The target is a bacterial type II toxin-antitoxin mRNA interferase toxin of the RelE/StbE family.

Target sequence: MKTRVSIAKKAEKSLNKIPKHILIQFDLWVEIIETDGLKSMQKVKGYRDHALKGERKGQRSSSLSKSWRVIYQLNEVTNQLTVEVLEVNHHEYKK

Starting nanobody, numbered sequentially along the chain: QVQLQESGGGLVQPGGSLRLSCAASGTDGFISMMGWYRQAPGKERELVASIRFSGSTDYAESVEGRFTISRDNVKNTLYLQMNSLKPEDTAMYYCRDRWSTSWGQGTQVTVSS

All structures and binding effects here were computed, and none was measured experimentally.

## Round 1

The first mutations were F30→N + S32→A + T101→S. In the nanobody's CDR1, F30 lay against target I24 and S32 against L23, while T101 in CDR3 only grazed target E12.

The combination was predicted to weaken binding, and the starting design remained the running best. The variant could not be placed reliably on the target. Removing an aromatic ring from a hydrophobic neighbor is a plausible cost, though the three changes were not separated.

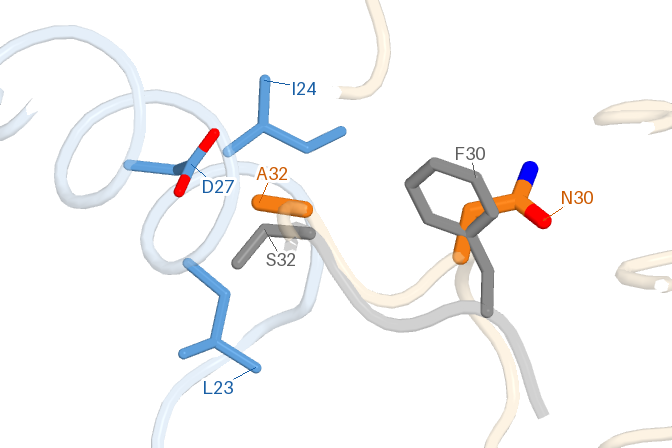
F30→N and S32→A overlaid on the earlier pose near target L23, I24 and D27, with old side chains gray, new ones orange and target residues blue. In every panel, a dashed line is a polar contact in that particular model; the discussion ignores those that don't recur across predictions.

## Round 2

D28→S shortened and neutralized a CDR1 side chain that rested against target K20.

Predicted binding was essentially unchanged, and the mutation was not kept. The nanobody adopted a different pose, with its S28 just brushing target S6, so the result says little about the value of the original contact.

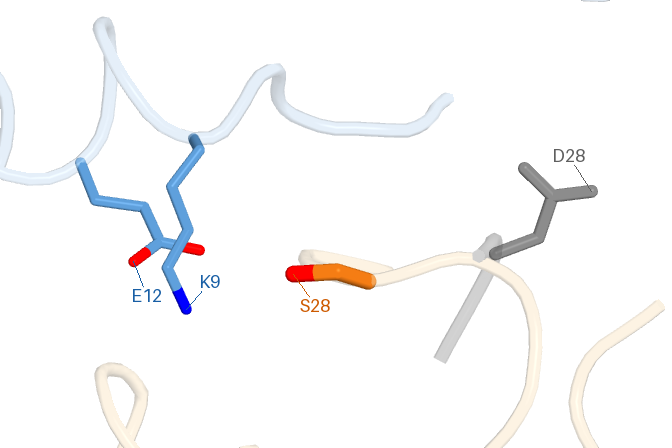
D28→S near target K9 and E12, with the old binder overlaid on the new pose.

## Round 3

S32→L + S56→R + T57→A spanned two loops. S32 touched target L23; in CDR2, S56 hydrogen-bonded to target E31 and T57 had no persistent partner.

Together they were expected neither to help nor to hurt, and the starting design stayed. L32 spread across target L23, I24 and D27, R56 hydrogen-bonded to T35 instead of E31, and A57 still touched nothing consistently. The broader contact at position 32 brought no net benefit in this combination.

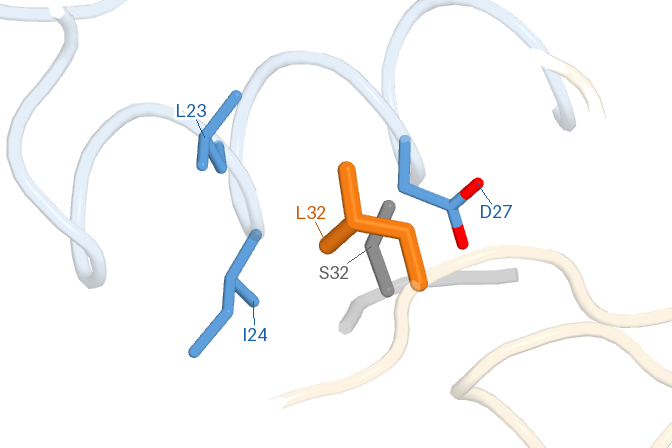
S32→L beside target L23, I24 and D27.

## Round 4

R52→Y + F53→R + S56→R all fell in CDR2. R52 had lain against target E31 and formed a salt bridge with E34, F53 had leaned on I24, and S56 had its hydrogen bond to E31.

This was a large predicted gain, and the variant became the running best. Y52 lay across target E31, E34 and T35 and hydrogen-bonded to E34. R53 kept the I24 contact and added a salt bridge to D27. R56 contacted and hydrogen-bonded to T35 while pairing with D36. The nanobody's M33 also came to rest on target D27.

The loop probably suited this acidic helix better, with two arginines reaching carboxylates and a tyrosine offering both a flat surface and a hydroxyl. S56→R had also been part of the neutral round 3, so it may depend on its neighbors, but no single mutation can be credited.

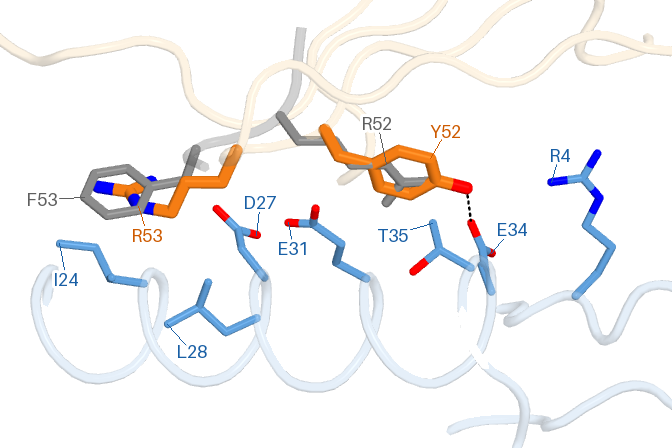
R52→Y and F53→R with target I24, D27, E31, E34 and T35.

## Round 5

Next came S32→K + Y52→H + Y59→F. In the running best, S32 hydrogen-bonded to target D27, Y52 covered E31, E34 and T35, and Y59 in CDR2 made a backbone hydrogen bond to target K2.

The set was predicted to weaken binding severely and was discarded. No dependable pose emerged. Histidine may be too short to reproduce the tyrosine's bond to target E34, and a lysine at 32 would sit near target K20 as well as D27, but either explanation is conjecture.

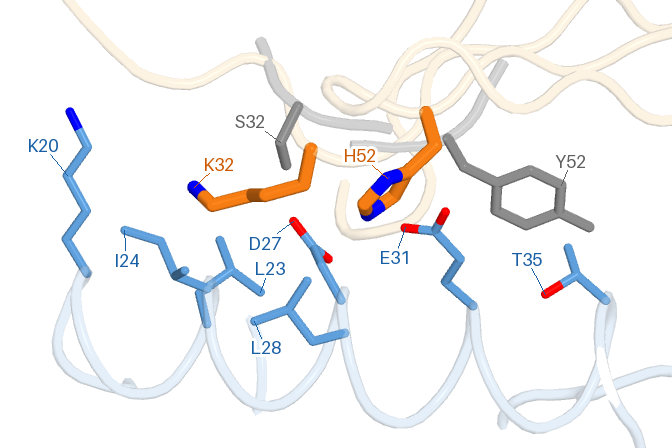
Y52→H and S32→K overlaid on the earlier pose, near target K20, D27, E31 and T35.

## Round 6

Y52→N + R53→S + R56→Y replaced all three residues introduced in round 4. Between them, these held the hydrogen bonds to target E34 and T35, the salt bridges to D27 and D36, and a contact with I24.

A large predicted loss followed, leaving the running best in place. The binding geometry became uncertain. Two positive charges facing an acidic surface had gone at once, along with the ring at 52, which probably left CDR2 with little to hold.

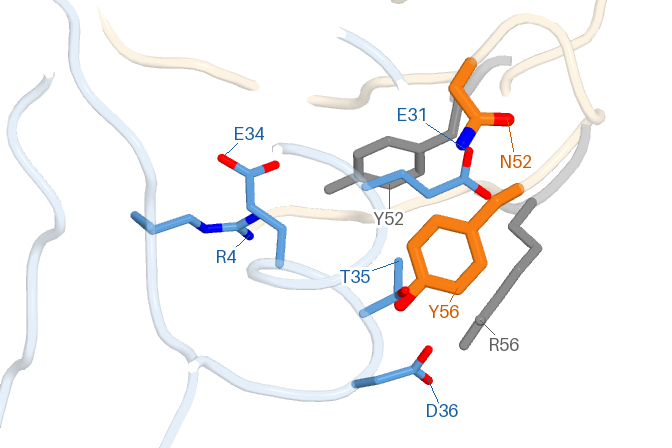
Y52→N and R56→Y overlaid on the earlier pose, near target E31, E34, T35 and D36.

## Round 7

S54→R + Y59→Q + W99→F reached into CDR2 and CDR3. S54 hydrogen-bonded to target E31, and Y59 had its backbone bond to K2. W99 nestled among target I7, L15, L23, F26 and V30 and hydrogen-bonded to D27.

These mutations were expected to hurt and were dropped. R54 touched target L28 and E31, making a salt bridge and a backbone hydrogen bond with the latter, but Q59 had no lasting contact. F99 retained only target I7, F26 and V30. Phenylalanine is smaller than tryptophan and lacks its ring NH, so a less complete fit to this hydrophobic patch may have contributed.

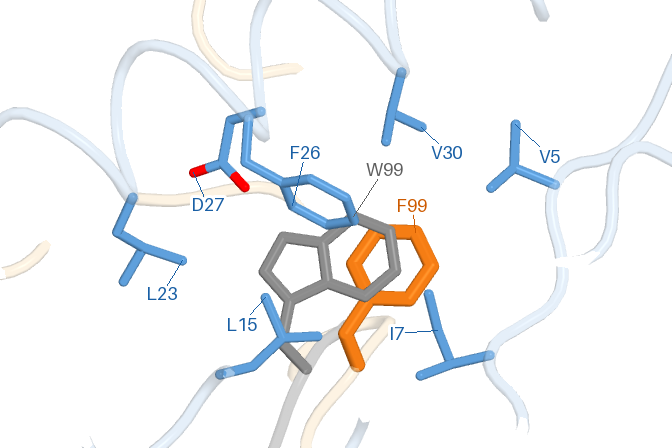
W99→F among target I7, L15, L23, F26, D27 and V30.

## Round 8

S54→N was tested alone, at the CDR2 serine that hydrogen-bonded to target E31.

It was predicted to weaken binding, so the serine stayed. N54 still hydrogen-bonded to E31, and the nanobody's T101 even gained hydrogen bonds to target E12. The contacts do not explain the loss, although the loop may simply prefer a small residue here.

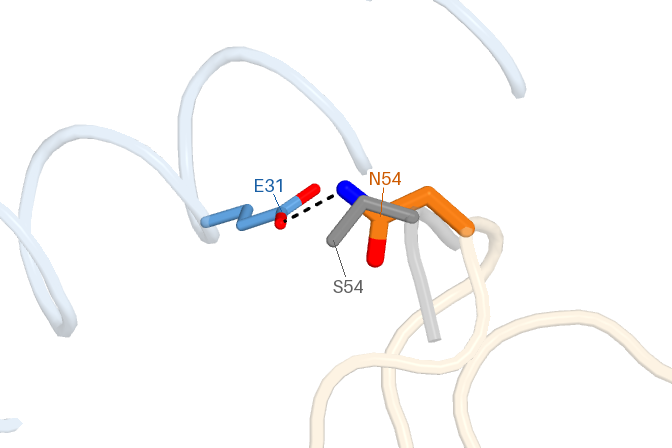
S54→N next to target E31.

## Round 9

S32→K + Y52→H + R53→K repeated two mutations from round 5 with a different third. S32 had bonded to target D27, Y52 to E34, and R53 had bridged to D27 while touching I24.

The predicted loss was large, and none of the three was retained. Again the nanobody found no well-defined position. Lysine preserved the charge at 53, so suspicion falls on the pair shared with round 5, without distinguishing between its members.

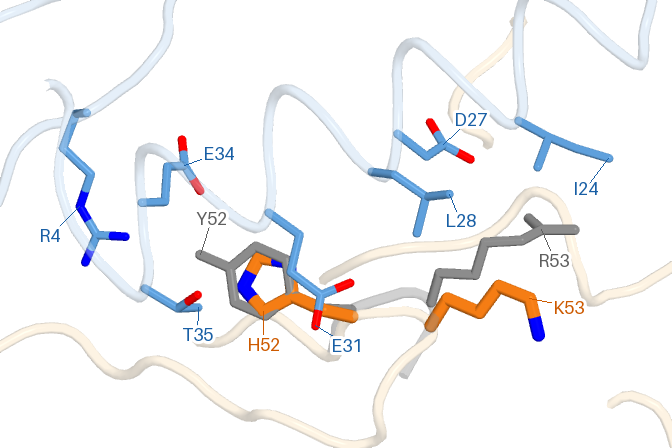
Y52→H and R53→K overlaid on the earlier pose, near target I24, D27, E31 and E34.

## Round 10

G29→V + Y52→R + W99→R touched all three CDRs. G29 had no regular partner, Y52 lay on the target's acidic helix, and W99 occupied its hydrophobic patch.

The trio was expected to hurt badly, and the running best stood. There was no trustworthy pose to inspect. Arginine at 52 had been compatible with the starting complex, which makes W99→R the likelier culprit: it would put a charge among target I7, L15, F26 and V30.

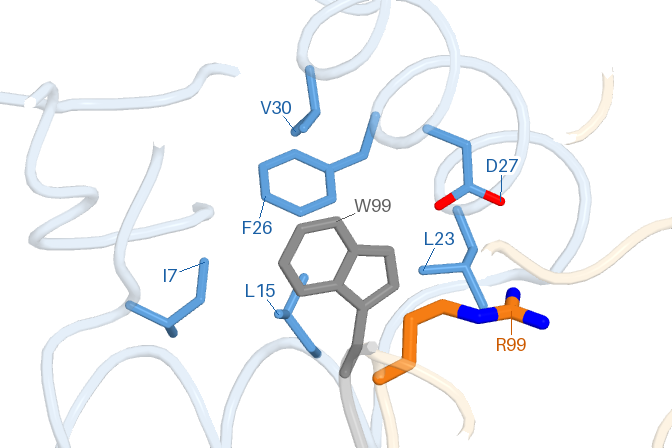
W99→R overlaid on the earlier pose, among target I7, L15, F26 and V30.

## Round 11

In G29→D + Y52→F + R98→I, the glycine had no stable contact, while the other two residues both engaged target E34, Y52 through a hydrogen bond and R98, in CDR3, through a salt bridge.

Binding was predicted to weaken sharply, and the variant was set aside. Its placement on the target was unresolved. Neither phenylalanine nor isoleucine can hydrogen-bond through its side chain, so E34 may have been stranded without polar partners. The added negative charge at 29 could also have mattered.

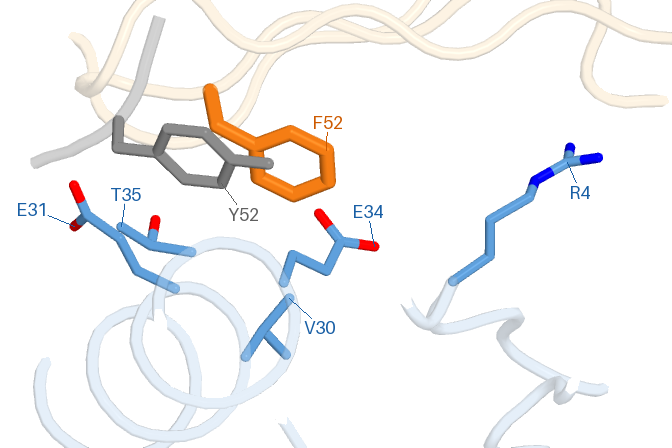
Y52→F near target E31, E34 and T35.

## Round 12

G29→I + I31→V + D58→N altered two CDR1 residues with no sustained target contacts, plus a CDR2 aspartate that lay against target K2 and formed salt bridges with K2 and R4.

The result was a predicted gain, and all three entered the running best. I29 and V31 still made no steady contact. N58 hydrogen-bonded to target K2 and to the backbone of E34. An amide can donate to a backbone carbonyl, which a carboxylate cannot, and it brings no negative charge toward the acidic helix. That may have outweighed the lost salt bridges, though the CDR1 changes could have helped by shaping their loop.

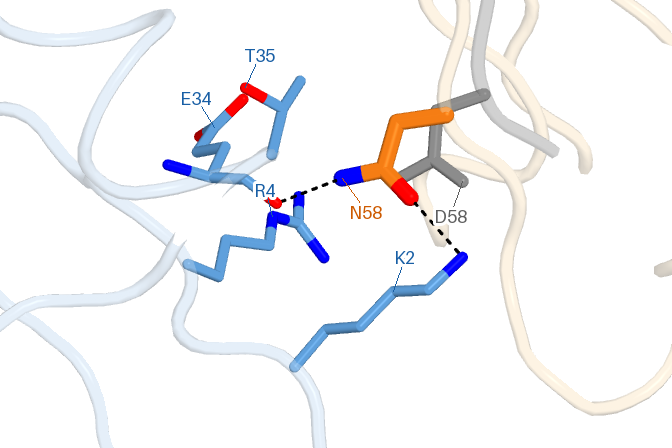
D58→N with target K2, R4, E34 and T35.

## Round 13

M33→S changed a single CDR1 residue, which had been pressed against target D27 and V30.

It was predicted to strengthen binding and was carried forward. S33 hydrogen-bonded to D27 through both side chain and backbone. Nearby, the nanobody's D28 gained a salt bridge to target K20, S32 settled against D27, and W99 picked up contact with L23. Its L47 lost contact with target R4, and Y52 no longer lay against E34, though their hydrogen bond remained. A small hydroxyl probably suits the carboxylate of D27 better than a bulky, nonpolar methionine.

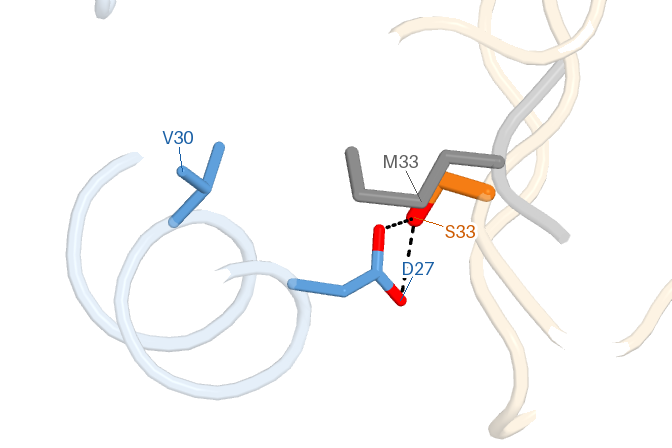
M33→S beside target D27 and V30.

## Round 14

The mutations were S54→H + W99→T + T101→N. S54 hydrogen-bonded to target E31 and T101 to N16, while W99 contacted I7, L15, L23, F26, D27 and V30 and hydrogen-bonded to D27.

This variant showed a large predicted loss and was not pursued. It yielded no credible binding arrangement. Threonine would leave most of the tryptophan's space empty, and enlarging position 54, already unfavorable in round 8, may have added to the cost.

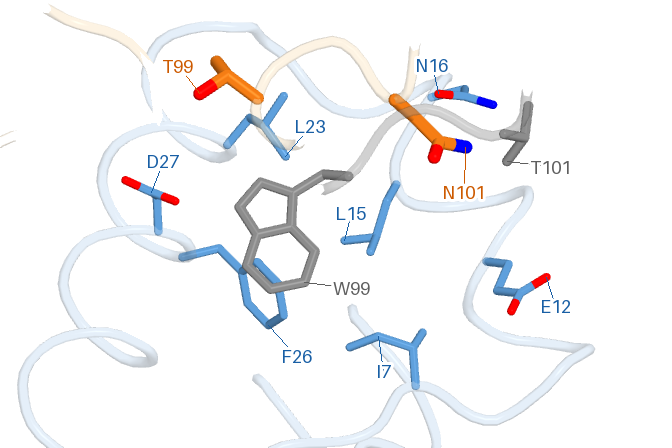
W99→T and T101→N overlaid on the earlier pose, near target I7, L15, N16 and F26.

## Round 15

S32→I placed a branched hydrophobic side chain where the CDR1 serine rested against target D27.

Predicted binding stayed about level, and S32 was retained. I32 touched target L23, I24 and D27, but the nanobody's R53 lost its contact with I24. The two residues may have been competing for the same surface. As in round 3, extra hydrophobic bulk here gave no net advantage.

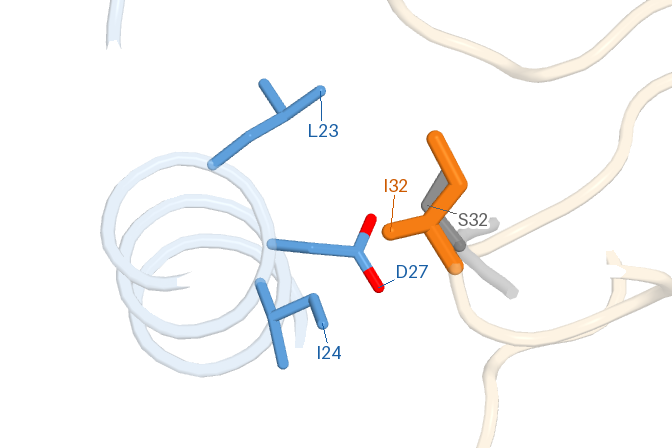
S32→I beside target L23, I24 and D27.

## Round 16

D28→S + S32→P + T101→H replaced the salt-bridge partner of target K20, the serine against D27 and the threonine bonded to N16.

The set was expected to hurt and was rejected. S28 had no consistent contact, and P32 only skimmed target L23 and D27, whereas H101 kept the bond to N16 and lay against it. The loss therefore probably arose in CDR1, from the missing salt bridge or proline's backbone constraints.

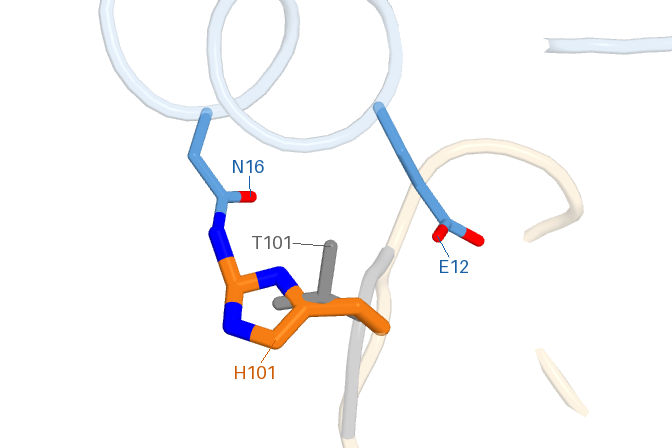
T101→H near target E12 and N16.

## The best design and the target's preferences

The best design came from round 13 and carried G29→I + I31→V + M33→S + R52→Y + F53→R + S56→R + D58→N. It showed a large predicted gain over the start, with a confidently modelled interface.

Final sequence: QVQLQESGGGLVQPGGSLRLSCAASGTDIFVSSMGWYRQAPGKERELVASIYRSGRTNYAESVEGRFTISRDNVKNTLYLQMNSLKPEDTAMYYCRDRWSTSWGQGTQVTVSS

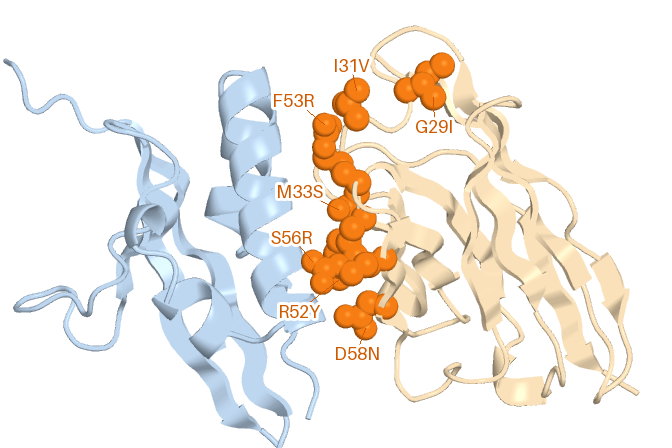
The final complex, with the target pale blue, the binder pale orange and side chains that differ from the start as orange spheres.

The predictions favored a large aromatic anchor, the nanobody's W99, in the patch formed by target I7, L15, L23, F26 and V30, with a hydrogen bond to D27. Along the target's acidic helix they favored hydrogen-bond donors and positive charges: a small S33 at D27, S54 at E31, Y52 and R98 at E34, and R56 at E31, T35 and D36. R53 rested on target I24, although its earlier salt bridge was absent from the final model.

At the edges, the favored design used a neutral N58 between target K2 and the E34 backbone. The nanobody's Y59 and framework E64 also engaged K2, its D28 paired with target K20, and its T101 bonded to N16.

The predictions argued against enlarging S54, returning to methionine at 33, or leaving target E34 without polar partners, and extra hydrophobic bulk at 32 offered no clear benefit. Every variant that replaced Y52 or W99 was a predicted loss, so both seem worth keeping, though neither was ever replaced alone.